Q: What is the target, and where is the site?

A: It is a YdhG-like domain-containing protein from Hahellaceae. The site spans helices and neighbouring loops, with a mix of charged, polar and nonpolar side chains.

Q: The binder is a nanobody, and both chains are numbered sequentially, with no antibody scheme.

Target: MTTERIETLLNDIRSLNEEHFAIADKLRQLALAANPDVAEEVKYGGILFSIAGSPFCGIFSYAKHVSIEFSHGATLPDAECSLAGNGKYRRHLKLHTVEDIESKRVESFIALVSRLVNPLS

Starting nanobody: QVQLVESGGGLVQAGGSLRLSCGASGTIVSLLAVGWYRQASGKQRELVASITSLGITSYADSVKGRFTISRDNAKNTVYLQMNSLKPEDTAVYYCKAVISSGSYTGHYWGQGTQVTVSS

A model of the two together, with the target as the first chain:
């Protein structure tokens, strides 16, 4: 049920933009790889990721880019000022190519925000 | 298809050690995040140790200082070194992994390996 909804969303993204699919698929792999108990669900037109019921990031494909949003992004170290957003908690990165995932250090941000919600230490 | 295989379980006296292994069988796959879980008879399955694709480890309080999770990416294998074993560590131990294989990524469970610690 949930897996079918994820696959349907990814297929829809691919049919509209193959680069956005490549970005979203890689981001999903990185989010799932952050913890063996990461749960994923389709919500708000994207994929939300949580550990033990606590969301930590989400992936959203828009017309011109794919965004990854971090639920507690405001607390992350960000020496290069890569994270965008002015809210109290949420921050995001806009990604236009698969290469942006590495160049904007997305895996490191995912690892940091997932640890904030991990019940193990 | 891809399967996780645990090995290394058995009977050991209290204070002893065992090393569990968790490996993926099948074609070329990547183990990403891996967790070791245990289930004692009549109890719920609990996560005792985890390791991410970046090598970040986490432990339940009940096993901290006694258990060490590690990975060998060349062998595509994750280990759980269990030292100073106690009778309350007796359980079936399972690995759960996030596995990337070609066009899909998903969660997989092993079938489990019994660990019995005698007093």

What are the changes judged against?

A: Each candidate is built on and compared with the reference, the best design so far. At first that is the starting nanobody, which has no reliable pose on the target. All structures and outcomes here are computed predictions, so experiments might show something different.

Q: Take G35F in CDR1, where the glycine has no assignable contacts. Is the predicted binder better, worse or equivalent?

A: Worse. The pose stays uncertain, so contacts cannot explain the result.

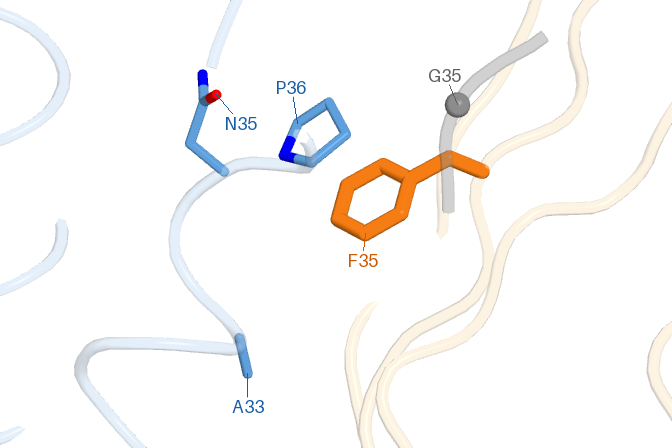
G35F near target A33, N35 and P36, with the old side chain gray, the new one orange and target residues blue. Here and below, any dashes link polar atoms that lie close in one sampled model; some don't hold up in repeat predictions, and the text doesn't count them.

Q: Is T52L/S53A, replacing two CDR2 hydroxyl residues with no established partners, expected to enhance or reduce affinity?

A: It is expected to reduce it. No dependable pose emerges, and the two effects cannot be separated.

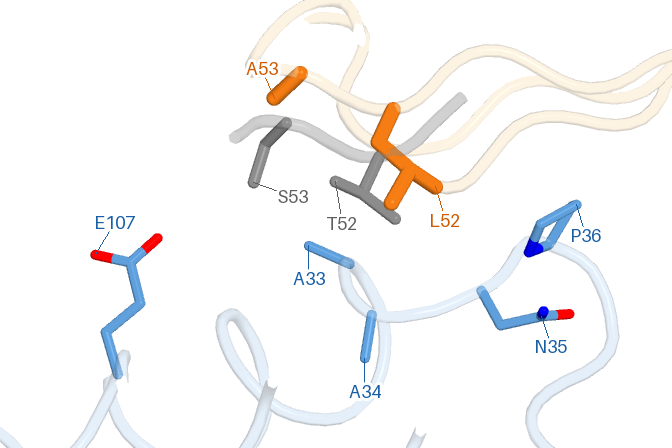
T52L/S53A with target A33, A34, N35, P36 and E107.

Q: I56Q/T105I alters CDR2 and CDR3, again where contacts are unknown. True or false: it would outperform the reference in predicted binding.

A: True, and it becomes the reference. There is now a credible pose, with binder Q56 against target R115 and binder I105 against target Q29 and L32. A polar amide plausibly suits the arginine, and isoleucine the leucine, but this candidate cannot divide the credit.

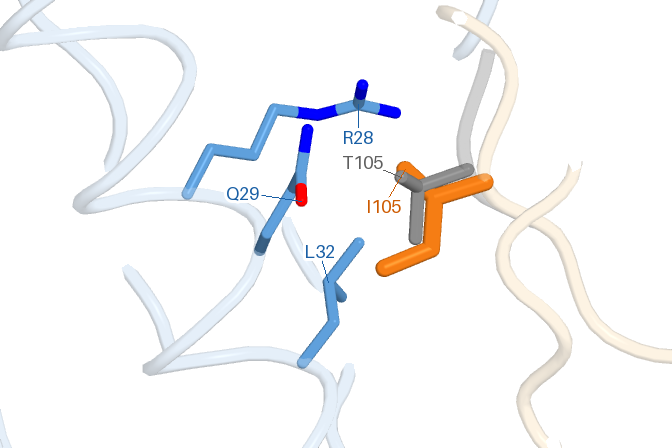
T105I with target R28, Q29 and L32.

Q: Binder Q56 rests on target R115. Does Q56L leave predicted affinity intact?

A: No, it drops, and the pose becomes uncertain even with binder I105 retained. This suggests that glutamine contributes, perhaps because a purely nonpolar side chain is a poorer neighbour for a charged arginine.

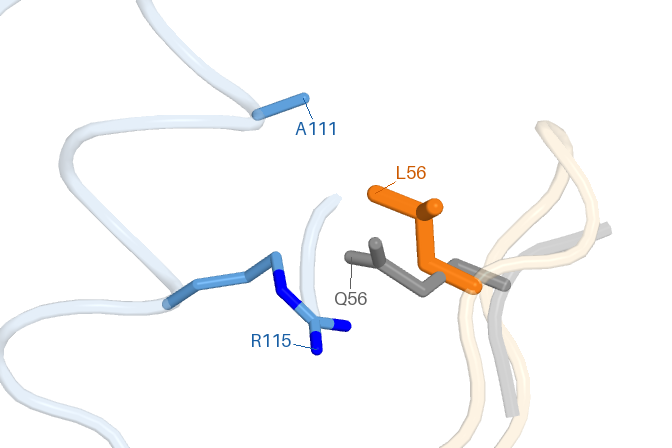
Q56L with target A111 and R115.

Q: In CDR3, S100 only grazes target Q29. Is S100A modelled as a better, worse or equivalent binder?

A: Much worse, with no trustworthy pose. So faint a contact does not explain so large a loss, though the hydroxyl might help shape the loop.

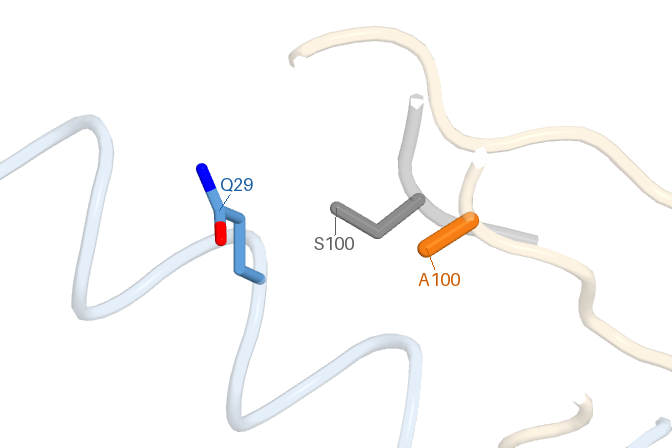
S100A with target Q29.

Q: S58 in CDR2 hydrogen-bonds to target N118 and lies against target L120. Should S58H raise or lower affinity?

A: It is expected to lower it sharply, and the nanobody can no longer be placed reliably. The bulkier histidine ring probably cannot reproduce serine's short-reach hydrogen bond.

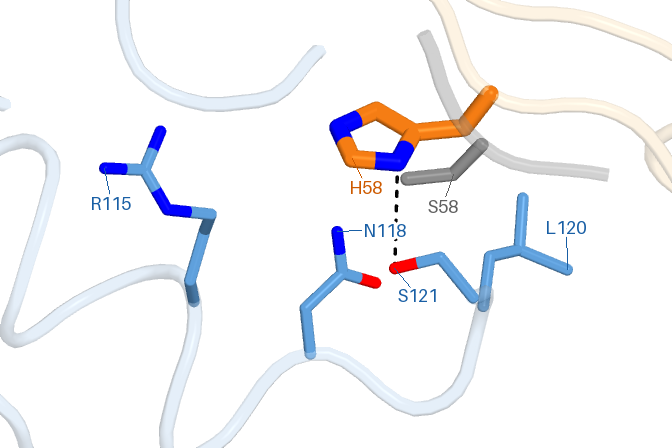
S58H with target R115, N118, L120 and S121.

Q: K96 in CDR3 forms a salt bridge with target D37 and a hydrogen bond to the backbone of target P36. True or false: K96W would beat the reference.

A: False, it is predicted to bind far more weakly, without a settled pose. Tryptophan removes the positive charge facing the aspartate and adds a large rigid ring, and either could be responsible.

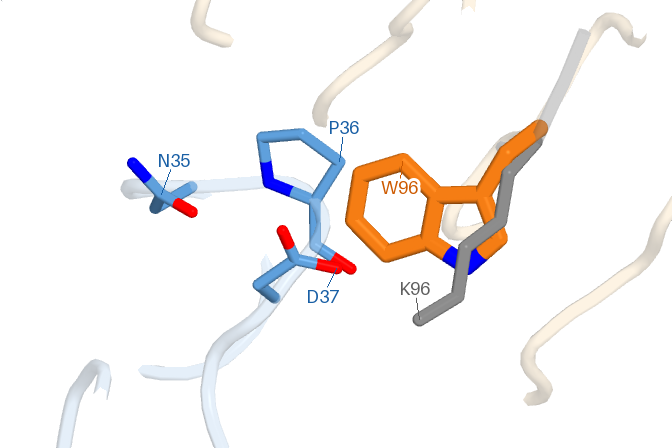
K96W laid onto the earlier design's pose, with target N35, P36 and D37.

Q: Binder S58 meets target N118 and L120, while binder I105 meets target Q29 and L32. Does predicted affinity hold with S58G/I105V?

A: No, it falls. Valine keeps both of isoleucine's partners, but glycine loses the hydrogen bond and merely brushes target L120 and S121. That lost bond is a plausible cause, although the smaller valine may also cost something.

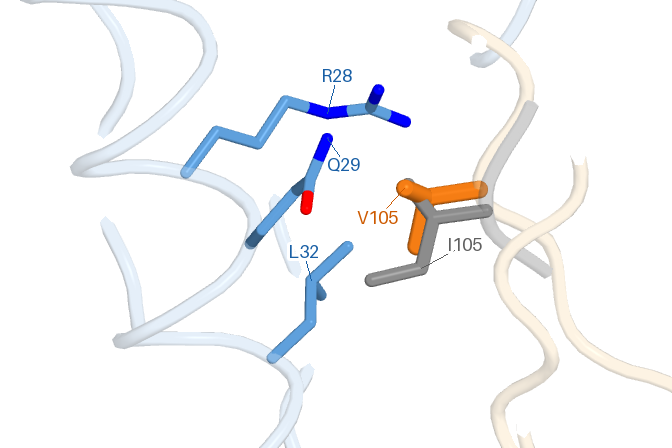
I105V with target R28, Q29 and L32.

Q: Y59 in CDR2 lightly contacts target L120 and S121, and binder I105 covers target Q29 and L32. How does Y59A/I105S rate: better, worse or equivalent?

A: Far worse in predicted binding, with no clear pose. Serine would offer the target leucine little nonpolar surface, but losing the tyrosine could also disturb the nanobody itself.

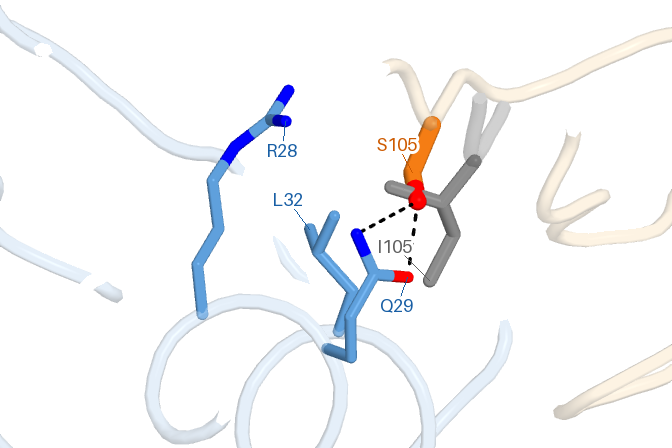
I105S with target R28, Q29 and L32.

Q: The binder's own L32, in CDR1, sits against target A33. Is L32G expected to strengthen or weaken binding?

A: The prediction is much weaker binding and an unresolved pose. Glycine removes the side chain covering the alanine and may also loosen the loop.

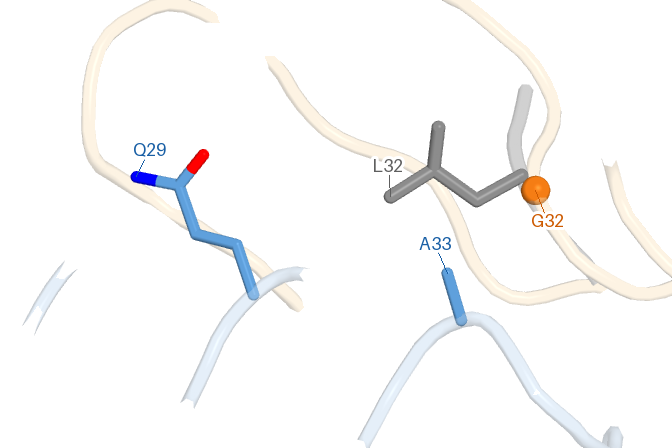
Binder L32G with target Q29 and A33.

Q: Binder K96 holds target P36 and D37, and binder S100 skims target Q29. True or false: K96R/S100H would bind better than the reference.

A: False, it is predicted to underperform. Arginine keeps the salt bridge but loses the hydrogen bond to the target P36 backbone, which binder H107 now bonds to instead. Binder H100 still hardly reaches target Q29. Lysine's geometry may matter as well as its charge, but neither change is isolated.

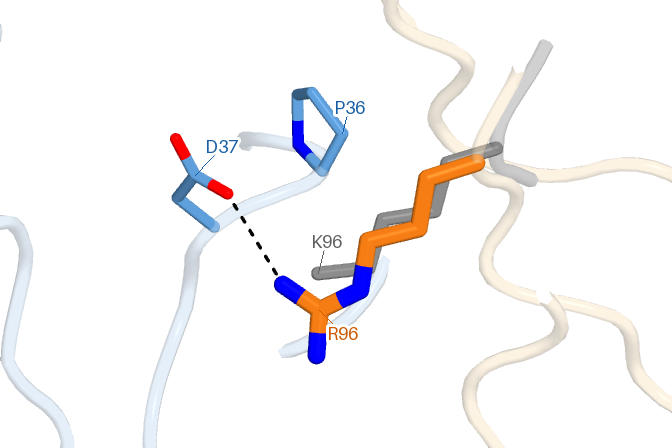
K96R with target P36 and D37.

Q: V98 in CDR3 leans on target L32. Does V98S preserve affinity?

A: No, predicted affinity drops steeply and the placement becomes unreliable. A small hydroxyl side chain is probably a poor substitute for valine against leucine.

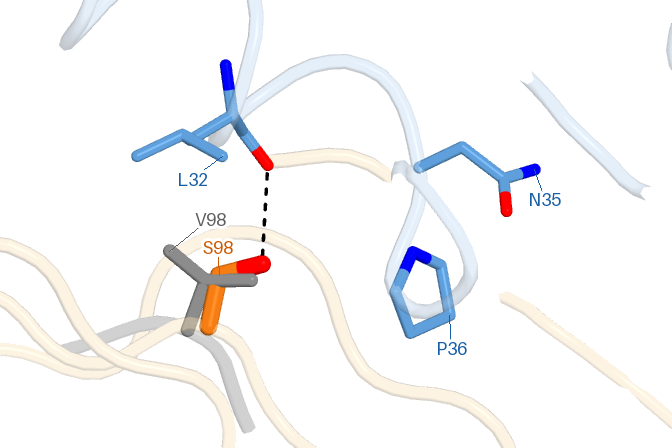
V98S with target L32, N35 and P36.

Q: Return to binder S100 and its faint contact with target Q29. Is S100R better, worse or equivalent?

A: It is a better predicted binder and becomes the reference, retaining I56Q/T105I. Binder R100 forms a salt bridge with target D25 and a hydrogen bond to target Q29. Elsewhere, binder T52 gains contact with target A34, and binder V98 with target P36. Arginine's length and charge appear to engage polar partners beyond serine's reach.

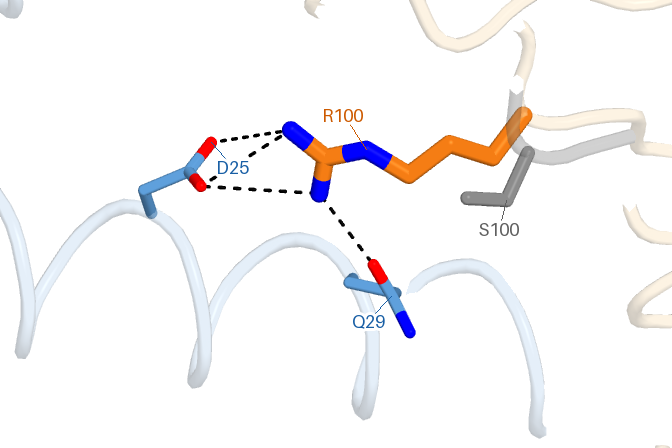
S100R with target D25 and Q29.

Q: Binder L32 now touches target Q29 and A33, and binder K96 still bonds to target P36 and D37. Would L32N/K96H enhance or reduce affinity?

A: A large reduction is expected, with no convincing pose. Asparagine gives up nonpolar surface, while histidine is shorter than lysine and mostly uncharged. Either or both could explain it.

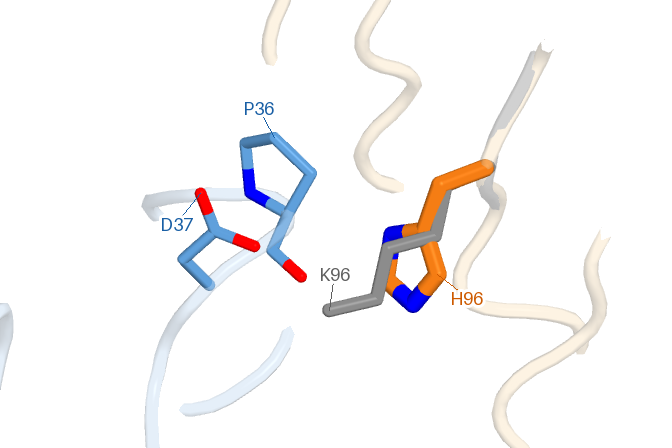
K96H laid onto the earlier design's pose, with target P36 and D37.

Q: True or false: L32G would outperform this newer reference, where the binder's leucine spans target Q29 and A33.

A: False. Predicted binding is again far poorer and the pose uncertain. The added contacts of binder R100 apparently cannot make up for the missing leucine.

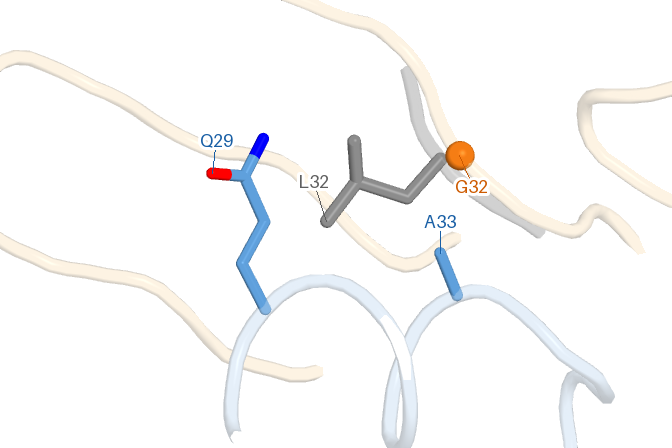
Binder L32G with target Q29 and A33.

Q: At that same leucine, against target Q29 and A33, does L32Y leave affinity intact?

A: No, modelled affinity falls a long way. Tyrosine keeps both contacts and even hydrogen-bonds to target Q29. However, binder S58 loses its bond to target N118, and binder T52 and V98 come away from target A34 and P36, respectively. The larger ring seems to gain a local bond by shifting the wider interface.

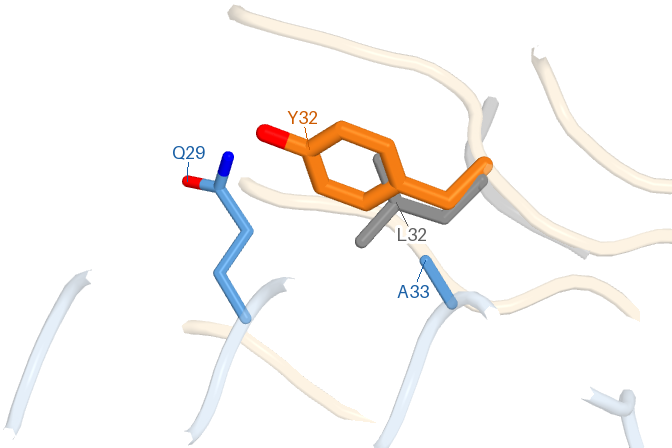
Binder L32Y with target Q29 and A33.

Q: L54 in CDR2 lies against target E107. Does L54K make a better, worse or equivalent binder?

A: A much worse one, by prediction. Lysine still touches the glutamate but forms no salt bridge, and the bond from binder S58 to target N118 disappears. Neighbouring opposite charges need not pair, and leucine may simply seat the loop better.

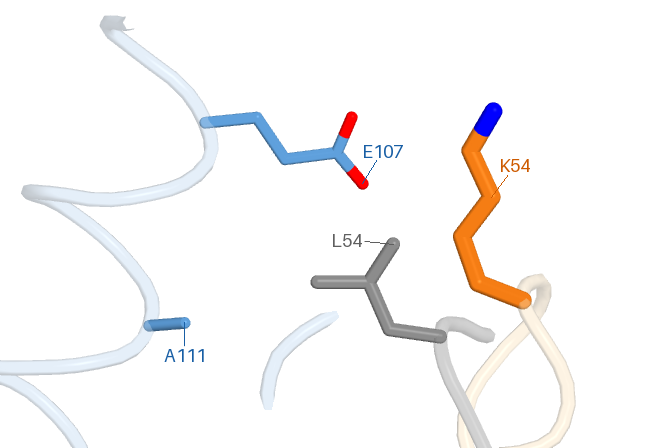
L54K with target E107 and A111.

Q: T52 in CDR2 rests against target A34. Is T52F expected to increase or decrease affinity?

A: It is expected to decrease it greatly, leaving no dependable pose. There is probably too little room for an aromatic ring.

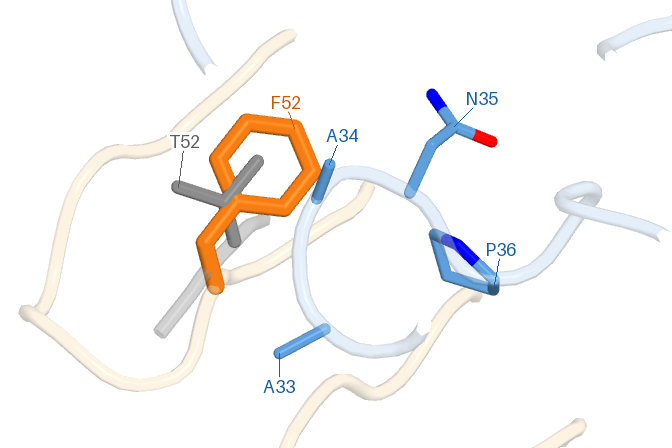
T52F with target A33, A34, N35 and P36.

Q: True or false: T52S, at that same contact with target A34, would outperform the reference.

A: True, predicted binding improves by a wide margin, and the change is kept. Serine still contacts target A34, and binder H107 gains a hydrogen bond to the target P36 backbone. Removing threonine's methyl group may let the surfaces settle together. A tight space would also fit the losses with phenylalanine and, less directly, with T52L/S53A.

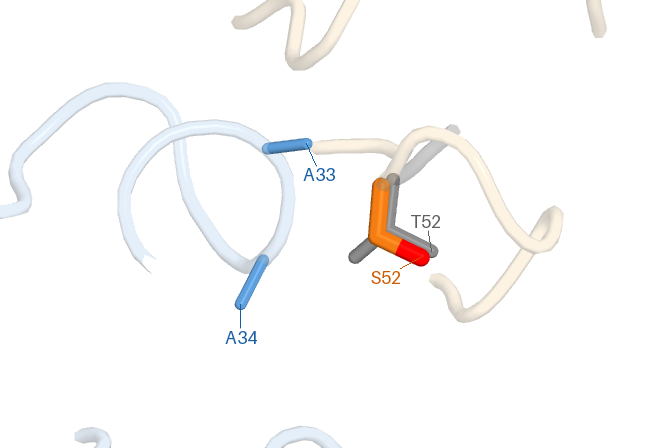
T52S with target A33 and A34.

Q: Which design comes out best overall?

A: The one carrying T52S/I56Q/S100R/T105I. It is predicted to bind far better than the start, with a confidently modelled interface.

Final nanobody: QVQLVESGGGLVQAGGSLRLSCGASGTIVSLLAVGWYRQASGKQRELVASISSLGQTSYADSVKGRFTISRDNAKNTVYLQMNSLKPEDTAVYYCKAVIRSGSYIGHYWGQGTQVTVSS

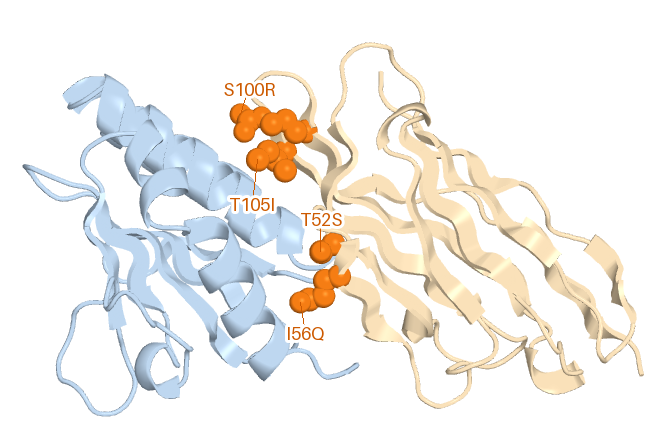
The whole final complex, with the target pale blue, the binder pale orange and side chains that differ from the start as orange spheres.

Q: What does this target want from a binder?

A: The predictions favor medium-sized nonpolar side chains over the target's Q29, L32, A33 and P36, supplied by binder L32, V98 and I105. Around that patch they favor positive charges that reach their partners: binder K96 for target D37, and binder R100 for target D25. The nanobody's framework also takes part, with Y37 hydrogen-bonding to target D37 and L47 contacting target L120, though no candidate tests either.

In CDR2, they favor serine at 52 beside target A34, leucine at 54 against target E107, glutamine at 56 along target R115, and serine at 58 to hydrogen-bond with target N118.

They disfavor bulky rings at binder positions 32, 52, 58 and 96, stripping nonpolar side chains from the central patch, and giving up the charge at binder 96. A new hydrogen bond or a seemingly complementary charge is also a poor trade when contacts elsewhere in the modelled interface are lost.